# Mutating a minibinder against an MmcQ/YjbR family protein

The target is an MmcQ/YjbR family DNA-binding protein from Actinomycetes.

Target sequence: MTTRDRLRAFALSLPEATEDFPWGESAIKVNGKVFVFLGPERASGPRRATVKLDESHGHALSIEGAEPTGYGLGSSGWVTLPLRAPGVALDLLRDWVEESYRIVAPNRLVAELDARSG

Starting binder: SFFDLPDGDYDSVVLKRINGKLVLYDYIENKPVDIADYELIDGVSIDDAVNSLQFTDSNGDDYWLLKARKKQ

Co-folded model of the target and the binder:
């Protein structure tokens, strides 16, 4: 399984996460709002993910090839970054997906997630 | 991908909900624009945008992506 596949599976394991394919591209949502954007199934270039961050925002932007997300989303904490880069590990990407989820999801689902981790 | 290709034939606009109203918004000039002045690109519909790809801006307001170009 690719890093993208593992990250997708982790995102979909979070409470009430669902996947949609706007314009044929994977967007993972909670309560109707995107918290991870994975893009198309096939890409000619490096695989990237888009997440909303607060605490980890500066760290994510320090990654080579990372950018504030386009369409004005960067000013709202969204970052687009490559899945393969120095300092990028699957566990770190999972932490950032979870951070994005905690920012986007309603409080009741964040509480459900907290109950899982004790 | 939607984020990876600045396929330069579309303008810097998104959909936003401002004061309860859905408007087309220029995110460079930071102002609403008249949706009637724009055509949607790549088969994107308003219904597709608002039902599939919703984000939240820094103010907590609803924010939807689309590709559009100002009509000639």
């Amino acid at each position: 399984m690719t890093t993208r596949d593992r990250l997708r599976a982790f995102a979909l394991s979070l409470p009430e996460a669902t996947e949609d394919f706007p314009w044929g591209e994977s967007a993972i949502k909670v309560n109707g709002k995107v918290f991870v954007f994975l893009g198309p199934e096939r890409a000619s270039g490096p695989r990237r993910a888009t997440v909303k961050l607060d605490e980890s925002h500066g760290h994510a932007l320090s990654i080579e090839g990372a950018e504030p997300t386009g369409y004005g989303l960067g000013s709202s904490g969204w970052v687009t970054l490559p899945l393969r880069a120095p300092g990028v590990a699957l566990d770190l990407l999972r932490d950032w997906v979870e951070e994005s989820y905690r920012i986007v999801a309603p409080n009741r689902l964040v509480a459900e997630l907290d109950a899982r981790s004790g | 991908s939607f984020f990876d290709l600045p396929d330069g034939d579309y303008d810097s606009v998104v959909l936003k909900r401002i004061n309860g109203k859905l408007v087309l918004y220029d995110y460079i000039e930071n102002k609403p624009v008249d949706i009637a002045d724009y055509e949607l690109i790549d088969g994107v519909s308003i219904d597709d945008a608002v039902n599939s790809l919703q984000f939240t801006d820094s103010n907590g307001d609803d924010y939807w992506l689309l590709k559009a170009r100002k009509k000639q």

All structures and binding effects here come from computation, not measurement.

## 1. L53W and Q54E

Binder L53 packs against the target's P22, W23 and F37, while Q54 touches target K33 and pairs backbones with V34. What do tryptophan and glutamate do here?

Result: Predicted affinity decreases, and the starting design remains the incumbent. No reliable pose emerges, so neither mutation can be singled out.

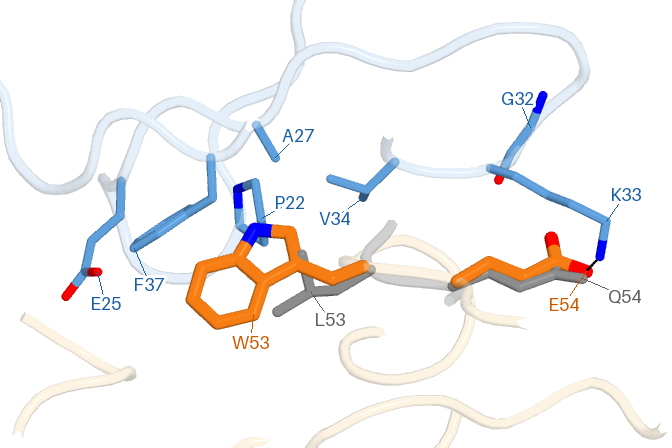
L53W and Q54E near target P22, K33, V34 and F37, with old side chains gray, new ones orange and target residues blue. Dashes in these pictures mark polar contacts in a single prediction; the text goes by what most predictions agree on, which may be fewer bonds.

## 2. L53P and Q54R

What if the same binder residues, on the target's P22/W23/F37 patch and K33/V34 strand, become proline and arginine?

Result: Predicted affinity increases, and both mutations carry forward. P53 sits against target D20, P22, K29 and V34. R54 hydrogen-bonds to the target's N31 backbone and extends the backbone pairing to G32, despite K33's like charge nearby. Proline's rigidity may set up this longer pairing, though the credit is shared.

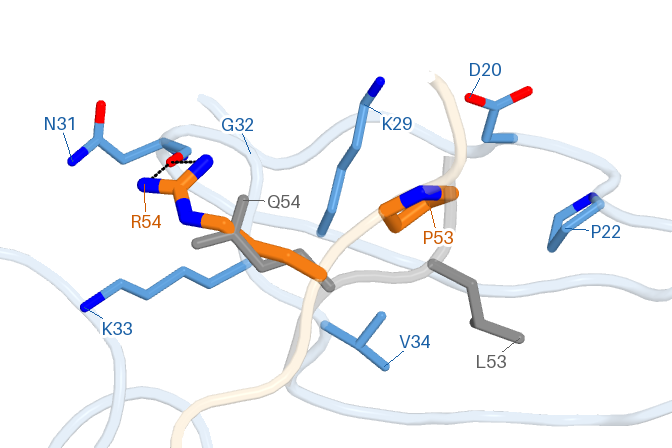
L53P and Q54R with target D20, P22, K29 and N31 through V34.

## 3. S58A and K67A

In the binder's loops, S58 makes a backbone hydrogen bond with target S76, and K67 grazes target Y71. Can both become alanine?

Result: The variant is expected to be a much weaker binder, with no dependable pose. Such modest contacts do not explain the size of the drop.

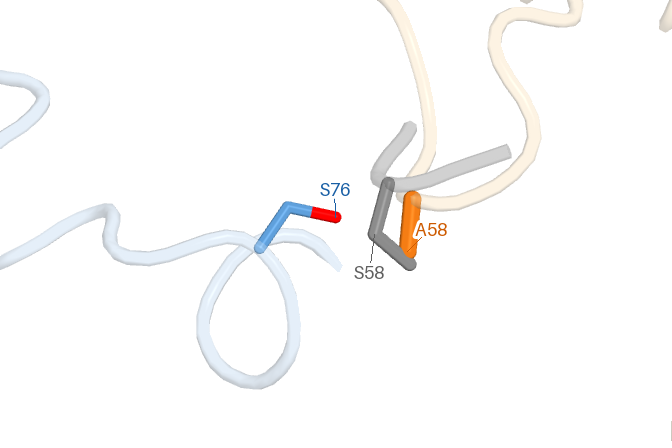
S58A near target S76, overlaid on the earlier pose.

## 4. F3L

Binder loop residue F3 lies against target F37, T69, Y71 and L73. How does leucine compare?

Result: This is expected to be a stronger binder and becomes the incumbent. L3 contacts target F37, T50 and T69. Binder F55 now reaches F37 too, and binder T56 gains contacts with target K33 and K52. A smaller hydrophobic side chain may let the neighboring strand settle closer.

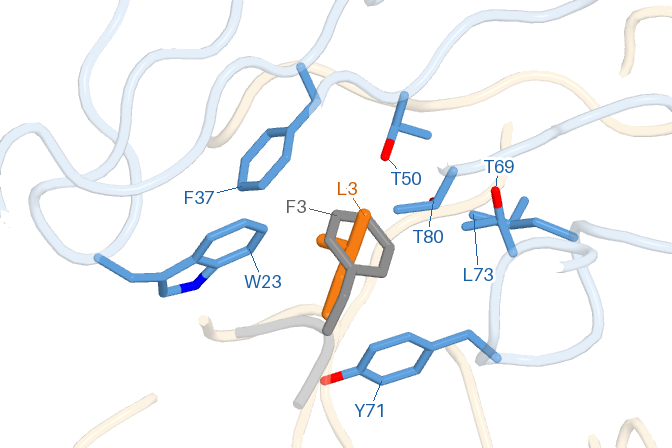
F3L among target F37, T50, T69, Y71 and L73.

## 5. P53I

Binder P53 rests on target D20, P22, K29 and V34. Can isoleucine stand in?

Result: Predicted affinity decreases sharply. I53 touches target P22 and F37, binder R54 loses its backbone pairing with G32, and binder F2 and L5 lose contacts with Y71. Proline's ring probably holds a loop shape that isoleucine does not.

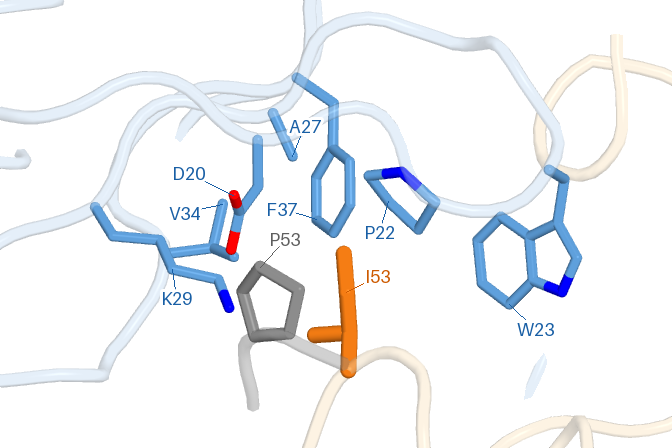
P53I beside target D20, P22, K29, V34 and F37.

## 6. Y27E and D62E

Binder Y27, in a loop, packs against target Y71 and G72, while strand residue D62 only brushes target K33. What happens with glutamate at both?

Result: A large decrease in predicted affinity follows, and the pose is uncertain. Trading aromatic packing for a charge is the likelier cause, but this step cannot separate the mutations.

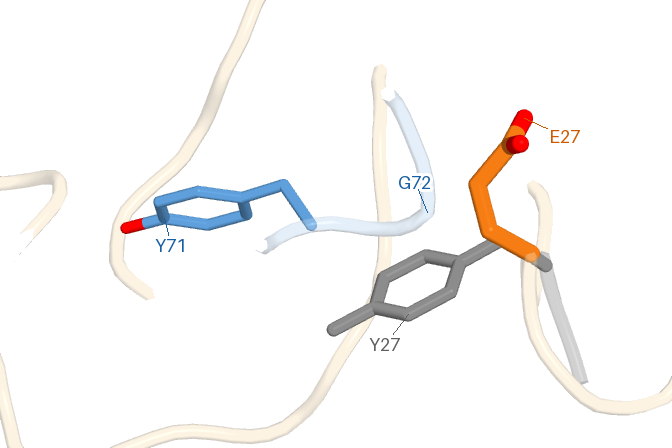
Y27E next to target Y71 and G72.

## 7. L5S and F55R

Binder L5 touches target Y71, and strand residue F55 fills a hydrophobic patch of target V34, F37, L73 and W78. How do serine and arginine fare?

Result: The variant is expected to be a weaker binder. It docks differently, with S5 making no lasting contact and R55 hydrogen-bonding to the target's F21 backbone. Polar replacements presumably suit the original greasy surfaces poorly.

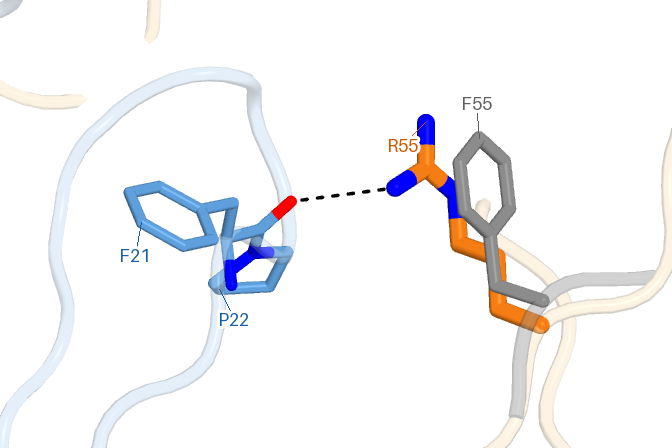
F55R near target F21 and P22, with the old binder overlaid on the new pose.

## 8. P53F

Would an aromatic ring suit the spot where binder P53 meets target D20, P22, K29 and V34?

Result: Predicted affinity decreases greatly, and no trustworthy pose is found. Phenylalanine adds bulk and removes proline's backbone constraint, and either could matter.

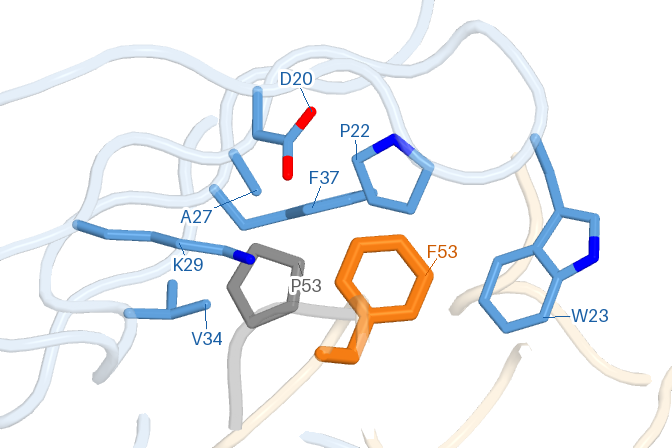
P53F with target D20, P22, W23, K29 and V34.

## 9. F55S and L66I

Binder F55 contacts target V34, F37, L73 and W78, whereas loop residue L66 hardly reaches target Y71. What follows from serine and isoleucine?

Result: A much weaker binder is expected. The pose changes, and neither new residue holds a steady contact. Losing F55's ring is the probable cause, although it is not tested alone.

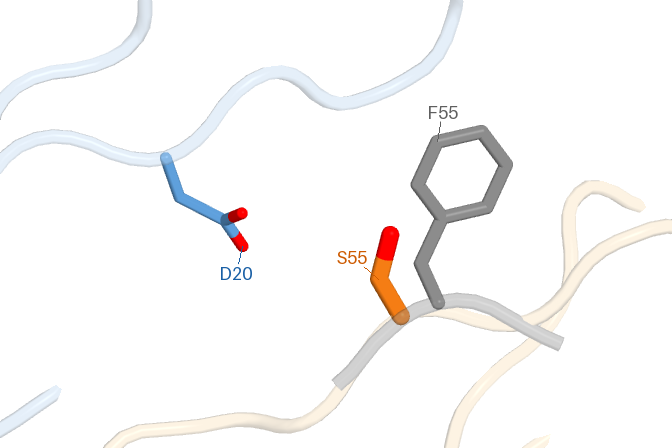
F55S near target D20, with the old binder overlaid on the new pose.

## 10. L3V and R54Q

Binder L3 packs against target F37, T50 and T69, and R54 runs along target N31 through V34. Do the shorter valine and glutamine serve?

Result: Predicted affinity decreases steeply, with no reliable pose. Valine may fall short of the patch, or glutamine may miss arginine's hydrogen bond to N31.

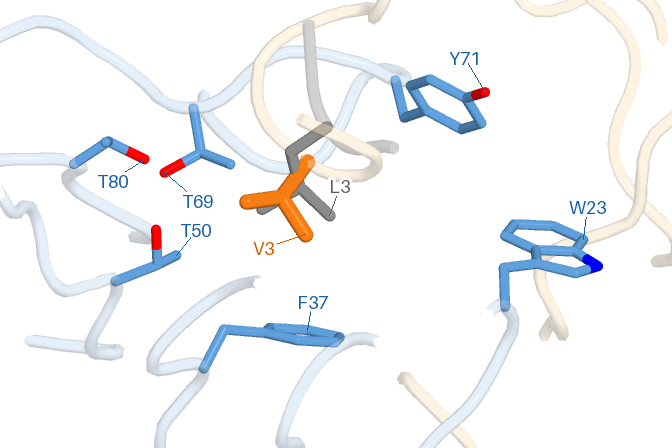
L3V beside target F37, T50 and T69.

## 11. Y63I and L66V

Binder strand residue Y63 packs against target Y71 and L73 and hydrogen-bonds to Y71's backbone. Binder L66 skims Y71. What do isoleucine and valine bring?

Result: Predicted affinity increases, and the pair joins the incumbent. I63 keeps only the L73 contact, and V66 still just skims Y71. The contacts do not explain the gain, though isoleucine's preference for strands might contribute.

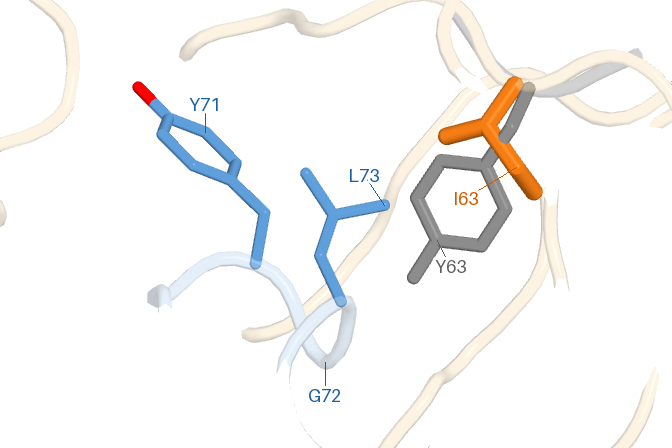
Y63I alongside target Y71, G72 and L73.

## 12. L3K and I63V

Binder L3 lies on target F37 and T50, and binder I63 on target L73. Are lysine and valine tolerated?

Result: The variant is expected to be a far weaker binder and has no dependable pose. A charge against F37 is plausibly costly, but trimming position 63 may also contribute.

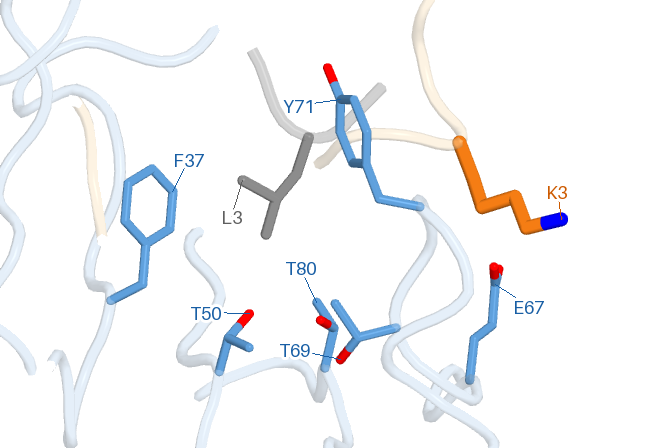
L3K near target F37, T50 and T69, overlaid on the earlier pose.

## 13. D62E

Binder D62 makes only glancing contact with target K33. Does a longer acid change anything?

Result: Predicted affinity is essentially unchanged, and the incumbent stays. E62 also barely reaches K33, while binder R54 no longer sits close to that lysine. This points toward Y27E as the problem in step 6, although the background differs.

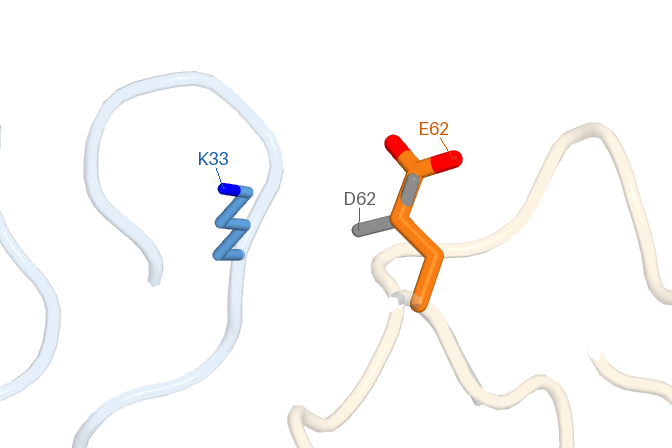
D62E near target K33.

## 14. P53Q

Binder P53 has the charged target residues D20 and K29 among its neighbors, along with P22 and V34. How does polar glutamine do?

Result: Predicted affinity decreases markedly. Q53 touches target P22 and W23, and the binder loses its R54 pairing with G32, its F55 contact with F37 and its T56 contact with K33. As with isoleucine, replacing proline appears to unsettle the following strand.

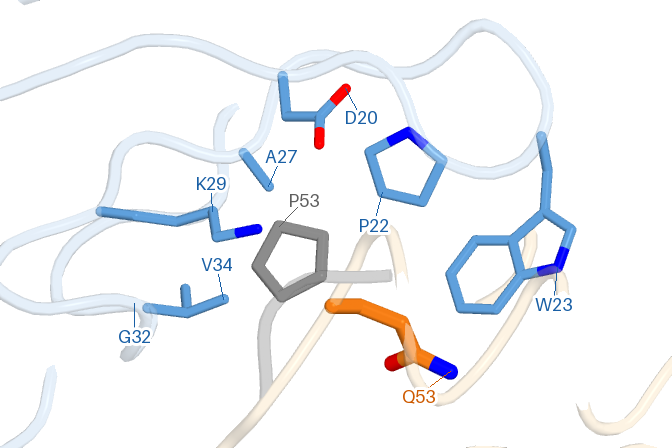
P53Q among target D20, P22, W23, K29 and G32.

## 15. F2A and L5W

Binder F2 packs against target W23 and Y71 and makes backbone hydrogen bonds with E25 and Y71. Binder L5 also touches Y71. What if alanine and tryptophan shift the aromatic bulk along this loop?

Result: A much weaker binder is expected. A2 keeps its W23 and E25 contacts but loses Y71. W5 reaches both target aromatics, and binder D62 gains a salt bridge with target K33, yet these apparently do not replace what F2 provides. Tryptophan itself could also be at fault.

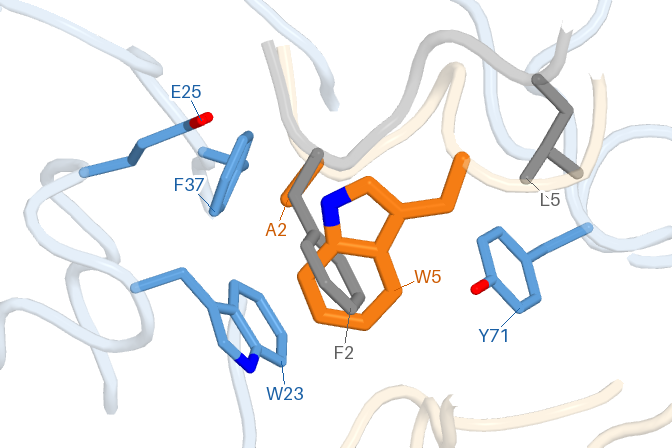
F2A and L5W with target W23, E25, F37 and Y71.

## 16. I63F

Binder I63 packs against target L73. What does the larger phenylalanine do?

Result: Predicted affinity decreases. F63 still touches L73, but binder R54 loses a hydrogen bond to target G32, and binder T56 loses its K33 packing and backbone bond with K52. The ring may nudge that strand out of place.

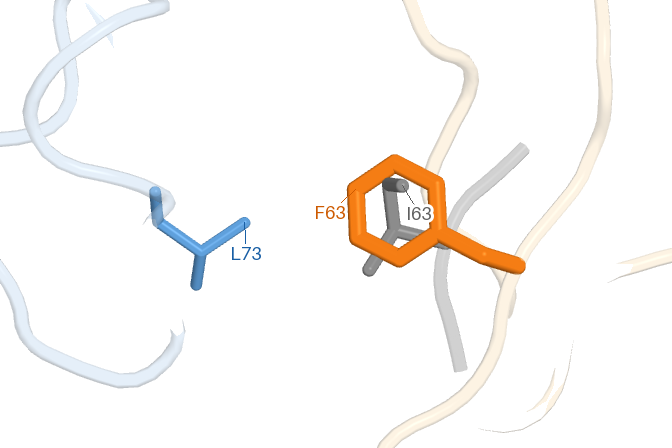
I63F against target L73.

## 17. K67R

Binder loop residue K67 barely reaches target Y71. Does arginine behave differently?

Result: The variant is expected to be a stronger binder and takes over as incumbent. R67 hydrogen-bonds to Y71, although binder P53 loses contact with target V34. Arginine's broad guanidinium group probably offers hydrogen-bonding geometry that lysine lacks.

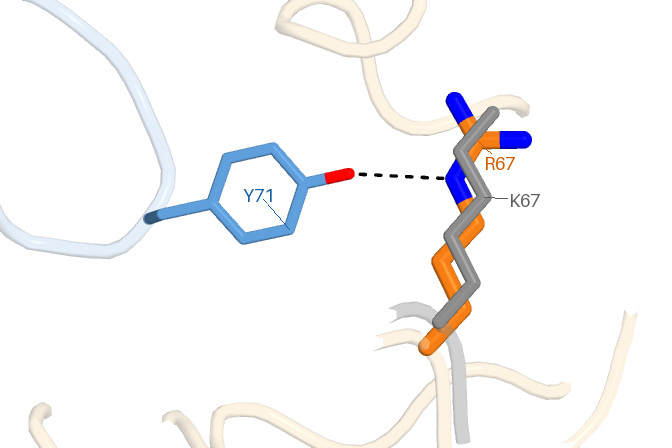
K67R beside target Y71.

## 18. I63A

How does alanine fare where binder I63 meets target L73?

Result: Predicted affinity decreases. A63 scarcely touches L73, and binder T56 and D57 lose their hydrogen bonds with target K52. Taken with step 16, this suggests that a medium-sized side chain best supports the adjacent strand.

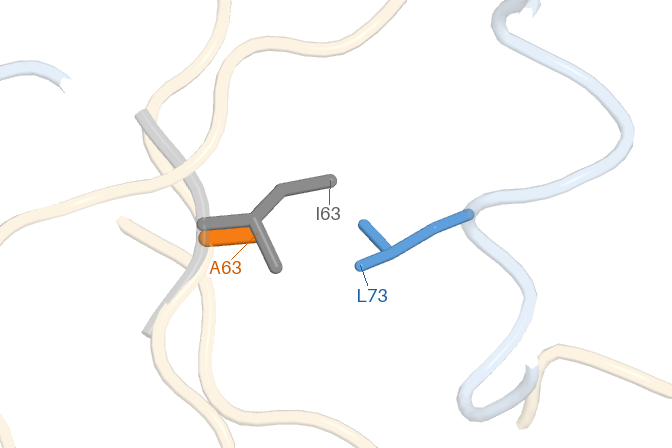
I63A near target L73.

## 19. V14F and F55L

On the binder's strands, V14 touches target Y71, and F55 covers target V34, F37, L73 and W78. What happens with phenylalanine at 14 and leucine at 55?

Result: This is expected to be a much weaker binder. F14 makes no stable contact, L55 no longer reaches V34, and binder F2 loses its backbone bond with Y71. Crowding at 14 or underfilling at 55 could be responsible.

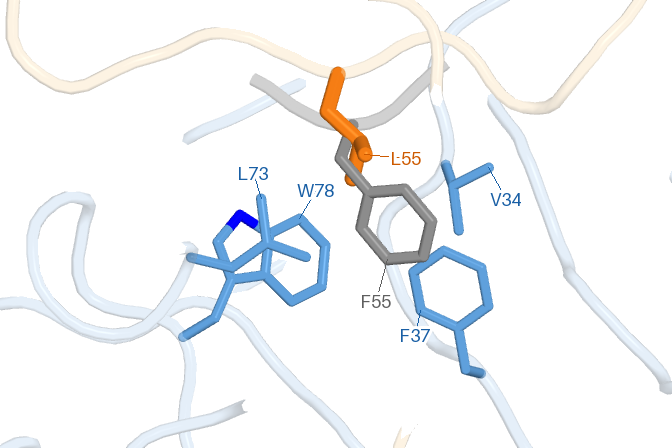
F55L among target V34, F37, L73 and W78.

## What does this target want from a binder?

The best design comes from step 17 and carries F3L, L53P, Q54R, Y63I, L66V and K67R. Its modelled interface is confident, and it is expected to be a much stronger binder than the start.

Final binder: SFLDLPDGDYDSVVLKRINGKLVLYDYIENKPVDIADYELIDGVSIDDAVNSPRFTDSNGDDIWLVRARKKQ

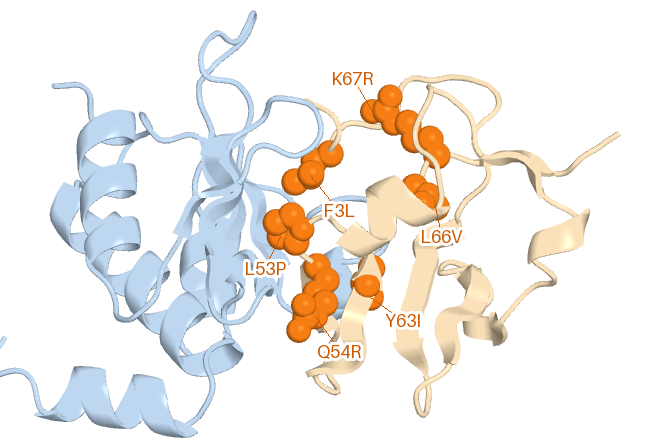
The final complex, with the target pale blue, the binder pale orange and side chains that differ from the start as orange spheres.

The predictions favor a binder strand that pairs with the target's G32 to V34 backbone, led by proline at binder position 53 and arginine at 54. Phenylalanine at 55 covers the target's V34, F37, L73 and W78, and binder T56 and D57 hydrogen-bond to target K52. Position 55 is changed only in paired mutations, but each such pair lowers predicted affinity.

They also favor medium-sized hydrophobic residues at binder positions 3 and 63: leucine against target F37, T50 and T69, and isoleucine against target L73. Target Y71 is a second hub, packed by binder F2, L5, V14, Y27 and L65 and hydrogen-bonded by R67. Binder D4 keeps an untested salt bridge with target R48, while position 62 accepts either acid.

The clearest things to avoid, by these predictions, are replacing binder P53 and putting phenylalanine or alanine at 63. Paired mutations also argue, less directly, against removing the aromatic rings at binder positions 2, 27 and 55 or placing charges on the target's hydrophobic patches.